# Fitting a nanobody to an SseB domain protein

How do you grip a surface where greasy side chains lie among charged loops? Covering hydrocarbon is favorable, but stripping water from a polar group costs energy unless a new partner replaces it. That is the problem at this site on an SseB protein N-terminal domain-containing protein from Desulfuromonas.

Target sequence: MTELDQALADYIEDEQKQGAFYDLVLNTKFYIPVYDEDKENVGKKDIQKDDSIEPVILESEGNHYLMMFENEERLSGWAKEQVSFVVLPGFVIVQMTPEKLYWAMNMGTDYQKQFVPEEISWLKDVVQQNLDEQEGAGEE

Starting nanobody: EVQLVESGGGLVQAGGSLRLSCVASGIDLGKQPTAWYRQPPGNERDWVATIFDNLIFYADSVKGRFTVSRDNAKNTLYLQMNSLEPEDTATYYCWDFNEKIWGQGTLVTVSS

A model of the two together, with the target as the first chain:
């Protein structure tokens, strides 16, 4: 049970805990499975160095989900094998998520959560507000 | 000011190919997530692909047929479209996630 798992559980019991939960989501480094043709070189990929990295997006009932996991064990448990992945903080994932895409976090665990596009859109606004404050306040 | 300018659209037969370009000014495409979207006639805008560094997302409908690339020296995003189908007919737009701006669009028409 992780700090994020506890924050999700707390938010489910008390809606006023949502701020603590979403702050953790934005600051958590998520393991995102990626397609990889080279089965012998399965492992962590570096988006700044490796070419053409494509994350796994799954379709269910007409909706498309970006898969993300808090750690490699949860990712490989869901995949039933070792798979290639990238590691990105939640605030980066938020900024690059296209419209109408869902998130599926920690699927296959007791702490799974699906994020709807409207929820992600709200998180985009939160991240943008924080960036504006940082750029306006933190420079000399 | 930030600007995105798409080009390369046109009329093409089914099975054909086109390459679209999006030239950016006022931002550095290599440092921000950017995307291709399309709007079919009479329909809502649909996501096509996103790029951030070398991380590239594709919509299922275009996977295996479309390829995104970027030329940082020219600050230009490309969309290589192969095996085009009539349902690919749309106005294609470049989008920047940080500045939340669109280009003017470039029309692609795929005839059967």
């Amino acid at each position: 049970m992780t700090e994020l798992d506890q924050a999700l559980a707390d938010y489910i019991e008390d809606e006023q805990k949502q701020g603590a939960f979403y702050d953790l989501v934005l600051n958590t480094k998520f393991y995102i499975p990626v397609y990889d043709e080279d089965k012998e070189n399965v492992g962590k990929k570096d988006i700044q160095k490796d070419d053409s990295i494509e994350p796994v997006i799954l379709e269910s009932e007409g909706n498309h989900y970006l898969m993300m996991f808090e750690n490699e064990e949860r990712l490989s448990g869901w995949a039933k094998e070792q798979v290639s992945f990238v590691v990105l903080p939640g605030f980066v994932i938020v900024q690059m998520t296209p419209e109408k895409l869902y998130w599926a976090m920690n699927m296959g665990t007791d702490y799974q959560k699906q994020f709807v596009p409207e929820e992600i859109s709200w998180l985009k606004d939160v991240v943008q507000q924080n960036l504006d404050e940082q750029e306006g306040a933190g420079e000399e | 000011e930030v600007q995105l300018v798409e080009s390369g659209g046109g009329l093409v037969q089914a099975g054909g190919s086109l390459r679209l370009s999006c030239v950016a000014s006022g931002i550095d495409l290599g440092k921000q997530p950017t995307a291709w979207y399309r709007q079919p006639p009479g329909n809502e805008r649909d996501w096509v692909a996103t790029i951030f560094d070398n991380l590239i997302f594709y919509a299922d409908s275009v996977k295996g047929r479309f390829t995104v690339s970027r030329d940082n020296a020219k600050n230009t995003l490309y969309l290589q479209m192969n095996s085009l189908e009539p349902e690919d007919t749309a106005t294609y737009y470049c989008w920047d996630f940080n500045e939340k701006i669109w280009g003017q669009g470039t029309l692609v028409t795929v005839s059967s």

All structures and outcomes here are computed, not measured. Numbering runs sequentially along each chain, without an antibody scheme. Each mutant is compared with the parent sequence, the best design so far. The starting binder has no reliable placement on the target.

## L55K

Does a positive charge suit binder position 55, in CDR2? L55K is a predicted loss. Neither the leucine nor the lysine version docks convincingly, so contacts cannot tell us why.

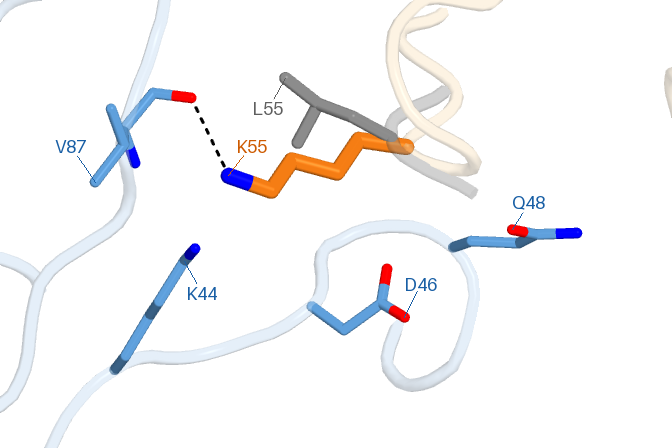
L55K near target K44, D46 and Q48 (blue), with the old side chain gray, the new one orange and the old binder laid onto the new pose. Here and below, any dashes link polar atoms that lie close in one sampled model; the text follows the consensus of the predictions, so the two can differ.

## D53T

What about removing a negative charge from CDR2? The predicted effect of D53T is negative. With the binder's placement still uncertain, the cause is unknown.

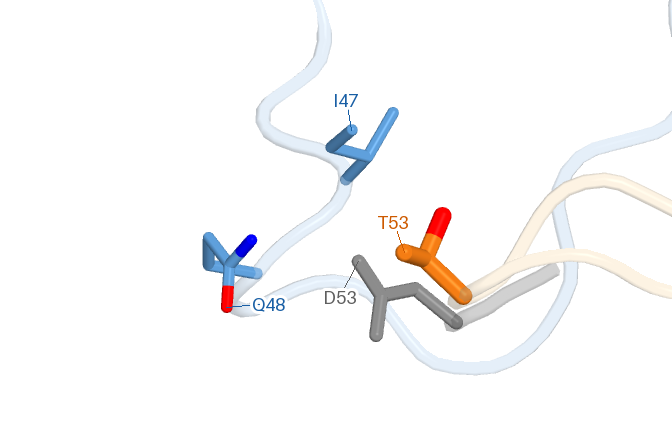
D53T beside target I47 and Q48.

## L55Y and K100R

Can a CDR2 aromatic and a CDR3 arginine help? Together, L55Y and K100R are predicted to destabilize the complex, again without a trustworthy interface to interpret.

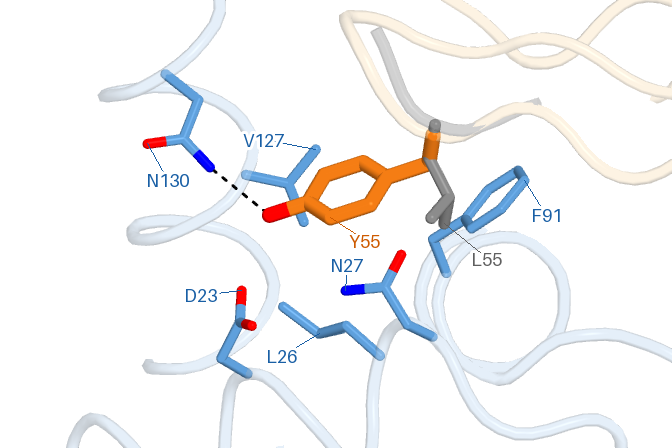
L55Y near target L26, F91 and V127, with the old binder superimposed on the new pose.

## F52S and F97M

Suppose CDR2 and CDR3 each give up a ring? F52S with F97M brings a predicted loss. No definite binding mode emerges, and the starting design remains the parent sequence.

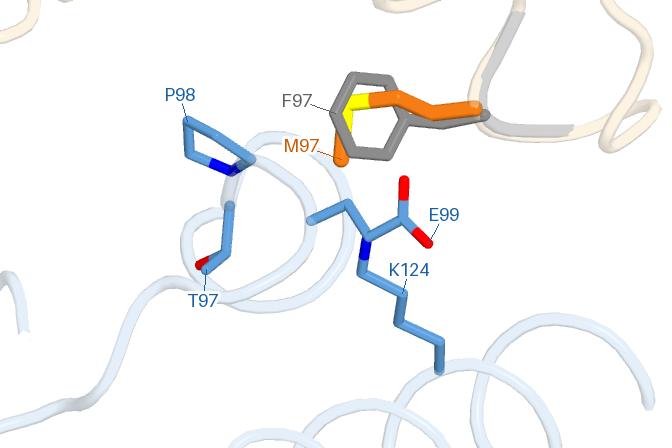
F97M near target P98, E99 and K124, with the old binder overlaid on the new pose.

## T50V and N98R

What if a CDR2 hydroxyl becomes a methyl while CDR3 gains a charge? With T50V and N98R, the modelled interface improves greatly. The binder now settles into place, its V50 against target P98. Binder R98 hydrogen-bonds through its backbone to target Q128, touches L131 and forms salt bridges with D132 and E135. Nonpolar burial and charge pairing may both contribute, but this mutant cannot separate them. Both mutations carry forward.

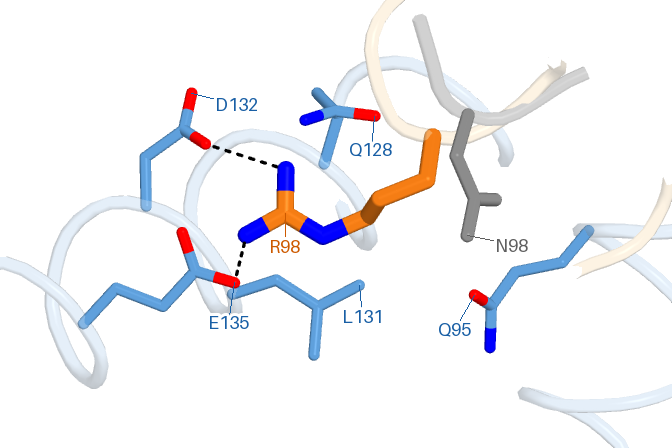
N98R with target Q128, L131, D132 and E135.

## D28T and F52Y

How does the binder take losing a CDR1 acid and gaining a CDR2 hydroxyl? D28T and F52Y give a predicted gain, and both are kept. Position 28 makes no lasting target contact either way, while Y52 meets target I47, V92 and M96 as phenylalanine does. Binder D60 leaves target H64. None of this clearly explains the gain.

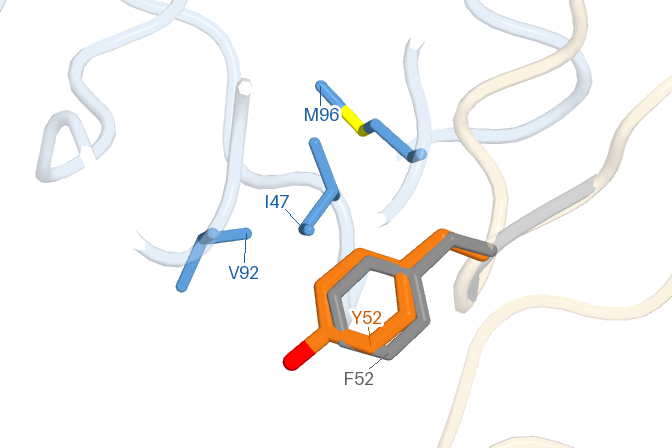
F52Y against target I47, V92 and M96.

## F57Y

Does the same hydroxyl suit another CDR2 ring? F57Y is predicted to destabilize the complex. Binder F57 sits among target P55, I57, L66, M96, P98 and L101. Tyrosine hydrogen-bonds to the M96 backbone but loses packing against L66, M96 and L101, and binder R98 loses its salt bridge to target D132. A polar tip seems to fit this hydrophobic patch poorly, even with a partner.

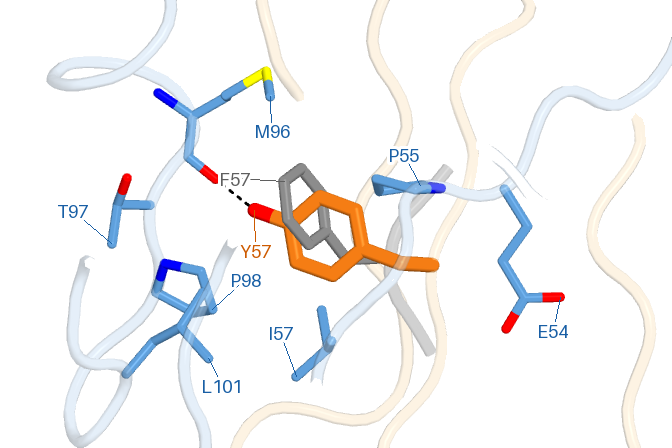
F57Y among target P55, I57, M96, P98 and L101.

## V50F and I56F

Is there room for more rings in CDR2? With V50F and I56F, the modelled interface deteriorates sharply. In the parent sequence, V50 rests on target M96 and P98, and I56 pairs backbones with target I53. The mutant no longer docks reliably. Crowding is plausible, though either ring could be responsible.

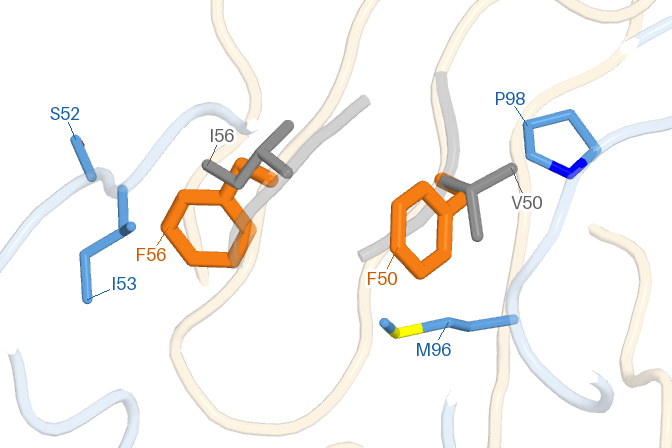
V50F and I56F laid onto the earlier pose, near target S52, I53, M96 and P98.

## I56L and F57Y

Would the CDR2 tyrosine at 57 behave differently beside leucine? I56L with F57Y is a large predicted loss. L56 keeps the backbone bond to target I53 and adds contact with S52, while Y57 again trades packing for a hydrogen bond. Binder Y52 and Y58 lose target M96 and E54, respectively, though contacts appear at target K100 and Q95. The loss exceeds that of F57Y alone, suggesting that isoleucine's branching matters in this setting.

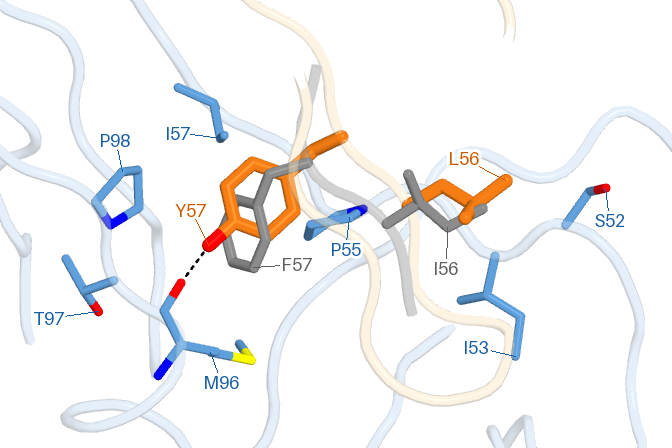
I56L and F57Y with target S52, I53, P55 and M96.

## P33G and F97W

What follows from trimming CDR1 and enlarging a CDR3 ring? P33G and F97W leave the modelled interface about level, and neither is kept. Glycine gives up proline's contacts with target Q95 and M96, whereas tryptophan leans on Q95, which phenylalanine only grazes. Binder R98 loses target L131 and D132. The effects may cancel, or each may be small.

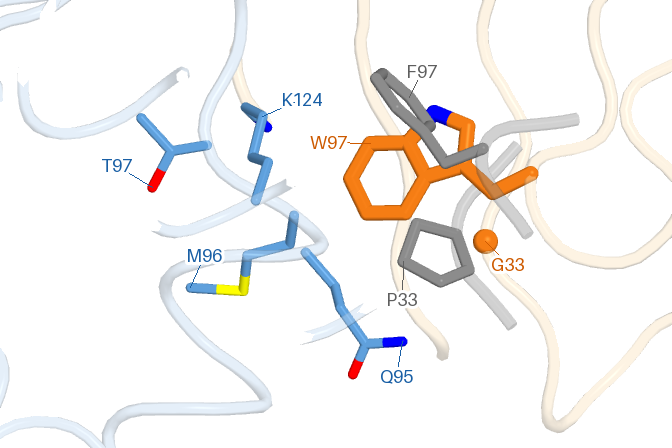
P33G and F97W near target Q95, M96 and K124.

## R98T

Does CDR3 need its arginine? The predicted effect of R98T is roughly neutral, so the parent sequence stays. Threonine retains none of arginine's contacts with target Q128, L131, D132 and E135. Perhaps those salt bridges barely repay the cost of shedding water, or new framework contacts with target K100 and H64 compensate.

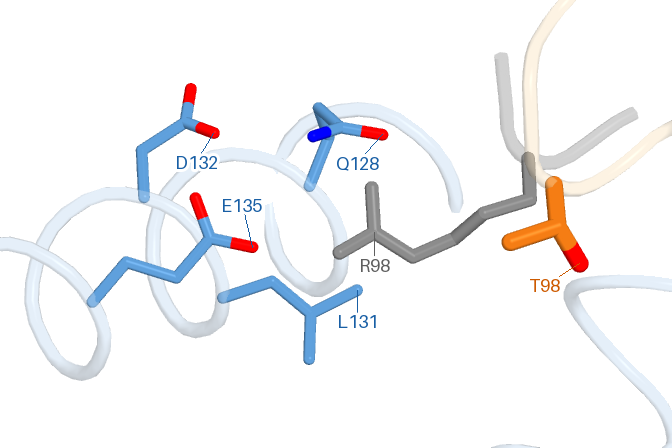
R98T with target Q128, L131, D132 and E135.

## R98M

And a long, uncharged side chain there? R98M makes little predicted difference and is not adopted. Methionine abandons arginine's partners to lie against target Q95. Arginine again looks replaceable, hinting that T50V matters in the earlier gain, although it is never tested alone.

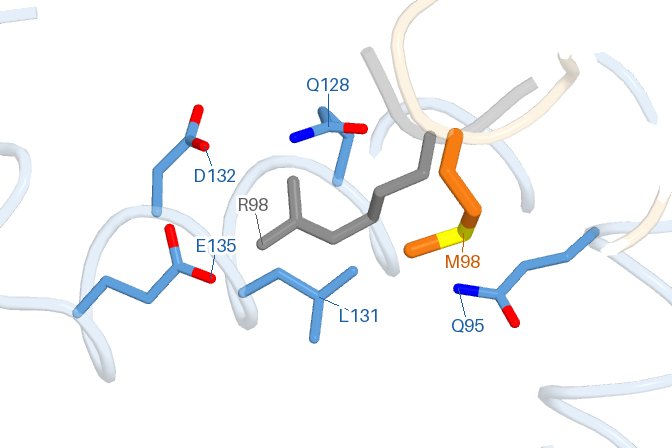
R98M near target Q95, L131, D132 and E135.

## V50K and R98N

Can the positive charge move from CDR3 to CDR2? V50K with R98N is predicted to destabilize the complex severely. K50 still touches target M96 and P98, and adds a hydrogen bond to the T97 backbone and a salt bridge with E99, but it approaches the like-charged K124. N98 exchanges arginine's contacts for a hydrogen bond to target Q95. Framework contacts with target E99 and K100 disappear. Since other replacements at 98 are tolerated, lysine is the likelier cause.

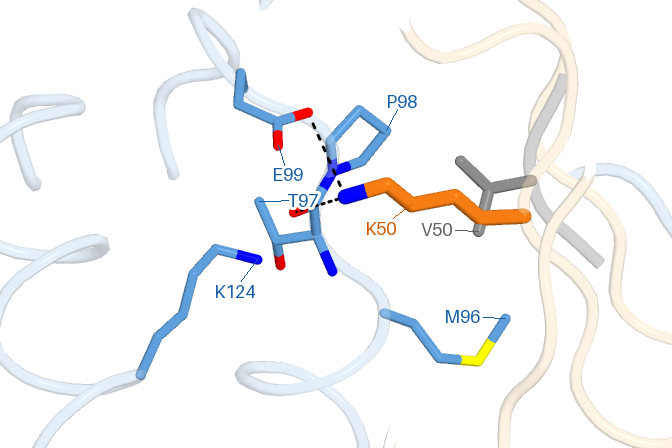
V50K among target M96, T97, P98, E99 and K124.

## F57L

Must CDR2 position 57 be aromatic? F57L is predicted to stabilize the complex and joins the parent sequence. Leucine keeps target P55, M96 and P98 but no longer reaches I57, L66 or L101, and binder Y52 loses target M96. Lost contacts hardly explain a gain. Given tyrosine's result, a compact, wholly nonpolar side chain may simply fit more comfortably.

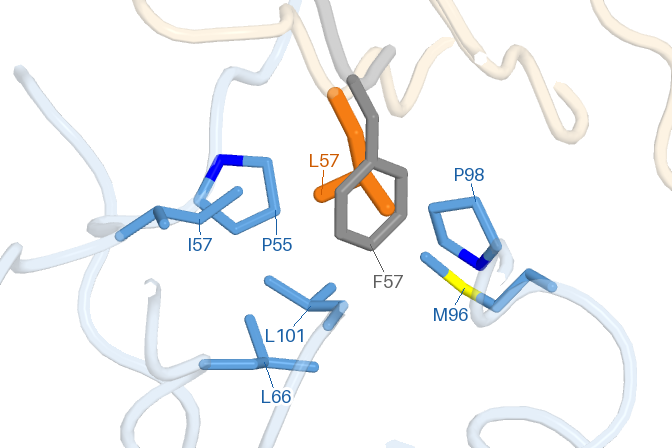
F57L with target P55, I57, L66, M96, P98 and L101.

## P33F and Y52W

What do larger rings offer CDR1 and CDR2? For P33F with Y52W, the predicted effect is strongly negative. F33 keeps target Q95 and M96 and adds V92, W52 keeps I47 and V92, and binder R98 slips off target L131. Such modest shifts leave the loss unexplained, though both bulky rings could be competing for space around V92.

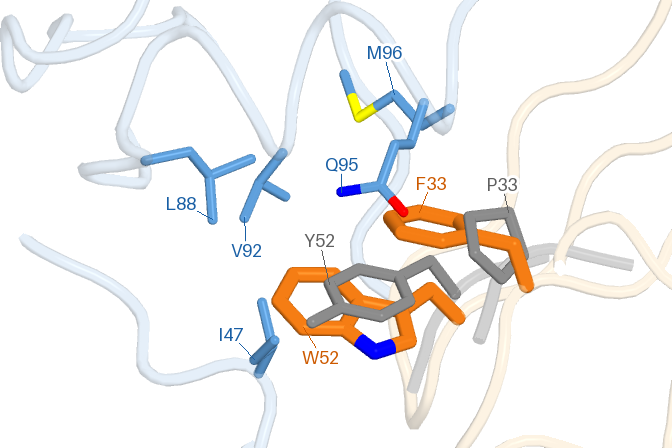
P33F and Y52W near target I47, V92, Q95 and M96.

## D53Y and L55V

What happens when CDR2 swaps an acid for a ring and shortens a leucine? The modelled interface improves with D53Y and L55V, and both are retained. Y53 keeps aspartate's partners, target I47 and Q48. V55 holds target I47, P55 and M96 and adds I53. Nearby, binder Y52 reaches target L88 and M96, and binder N54 hydrogen-bonds to the backbone of target Q48. The loop seems to sit more snugly, though neither mutation can claim sole credit.

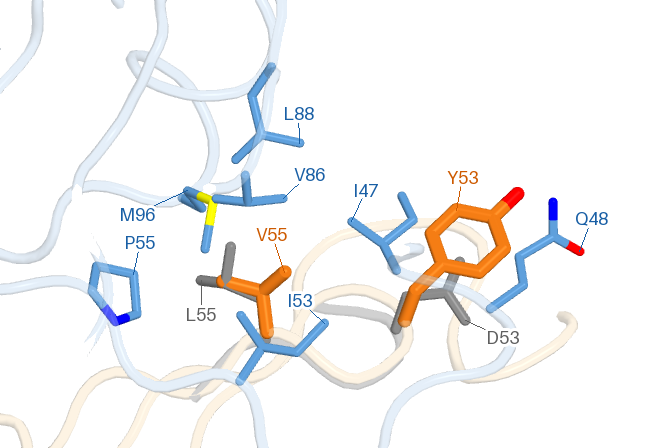
D53Y and L55V with target I47, Q48, I53, P55 and M96.

## What does this target want from a binder?

The best design, a large predicted gain over the start, carries D28T, T50V, F52Y, D53Y, L55V, F57L and N98R.

Its sequence: EVQLVESGGGLVQAGGSLRLSCVASGITLGKQPTAWYRQPPGNERDWVAVIYYNVILYADSVKGRFTVSRDNAKNTLYLQMNSLEPEDTATYYCWDFREKIWGQGTLVTVSS

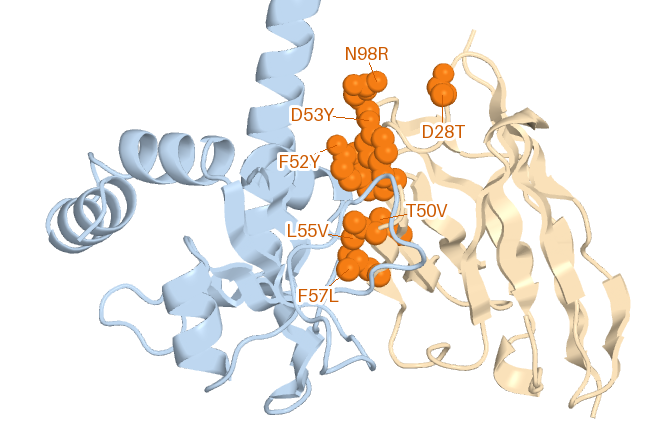
The whole complex, with the target pale blue, the binder pale orange and mutated side chains as orange spheres.

The predictions favor an interface carried by CDR2. Compact hydrophobic residues at binder positions 50, 55 and 57 cover the patch around target P55, M96 and P98. Tyrosines at 52 and 53 meet target I47, while binder N54 and I56 pair backbones with that target loop. Around this core, binder P33 and F97 touch target Q95, and framework Y37 and D46 make polar links to target E99 and K100. Binder position 98 is permissive, accepting arginine, threonine or methionine.

The models disfavor tyrosine at 57 and, judging from paired mutations, bulk or positive charge at 50, replacing isoleucine at 56, and enlarging 33 and 52 together. Here they reward a comfortable nonpolar fit more consistently than extra bulk or salt bridges.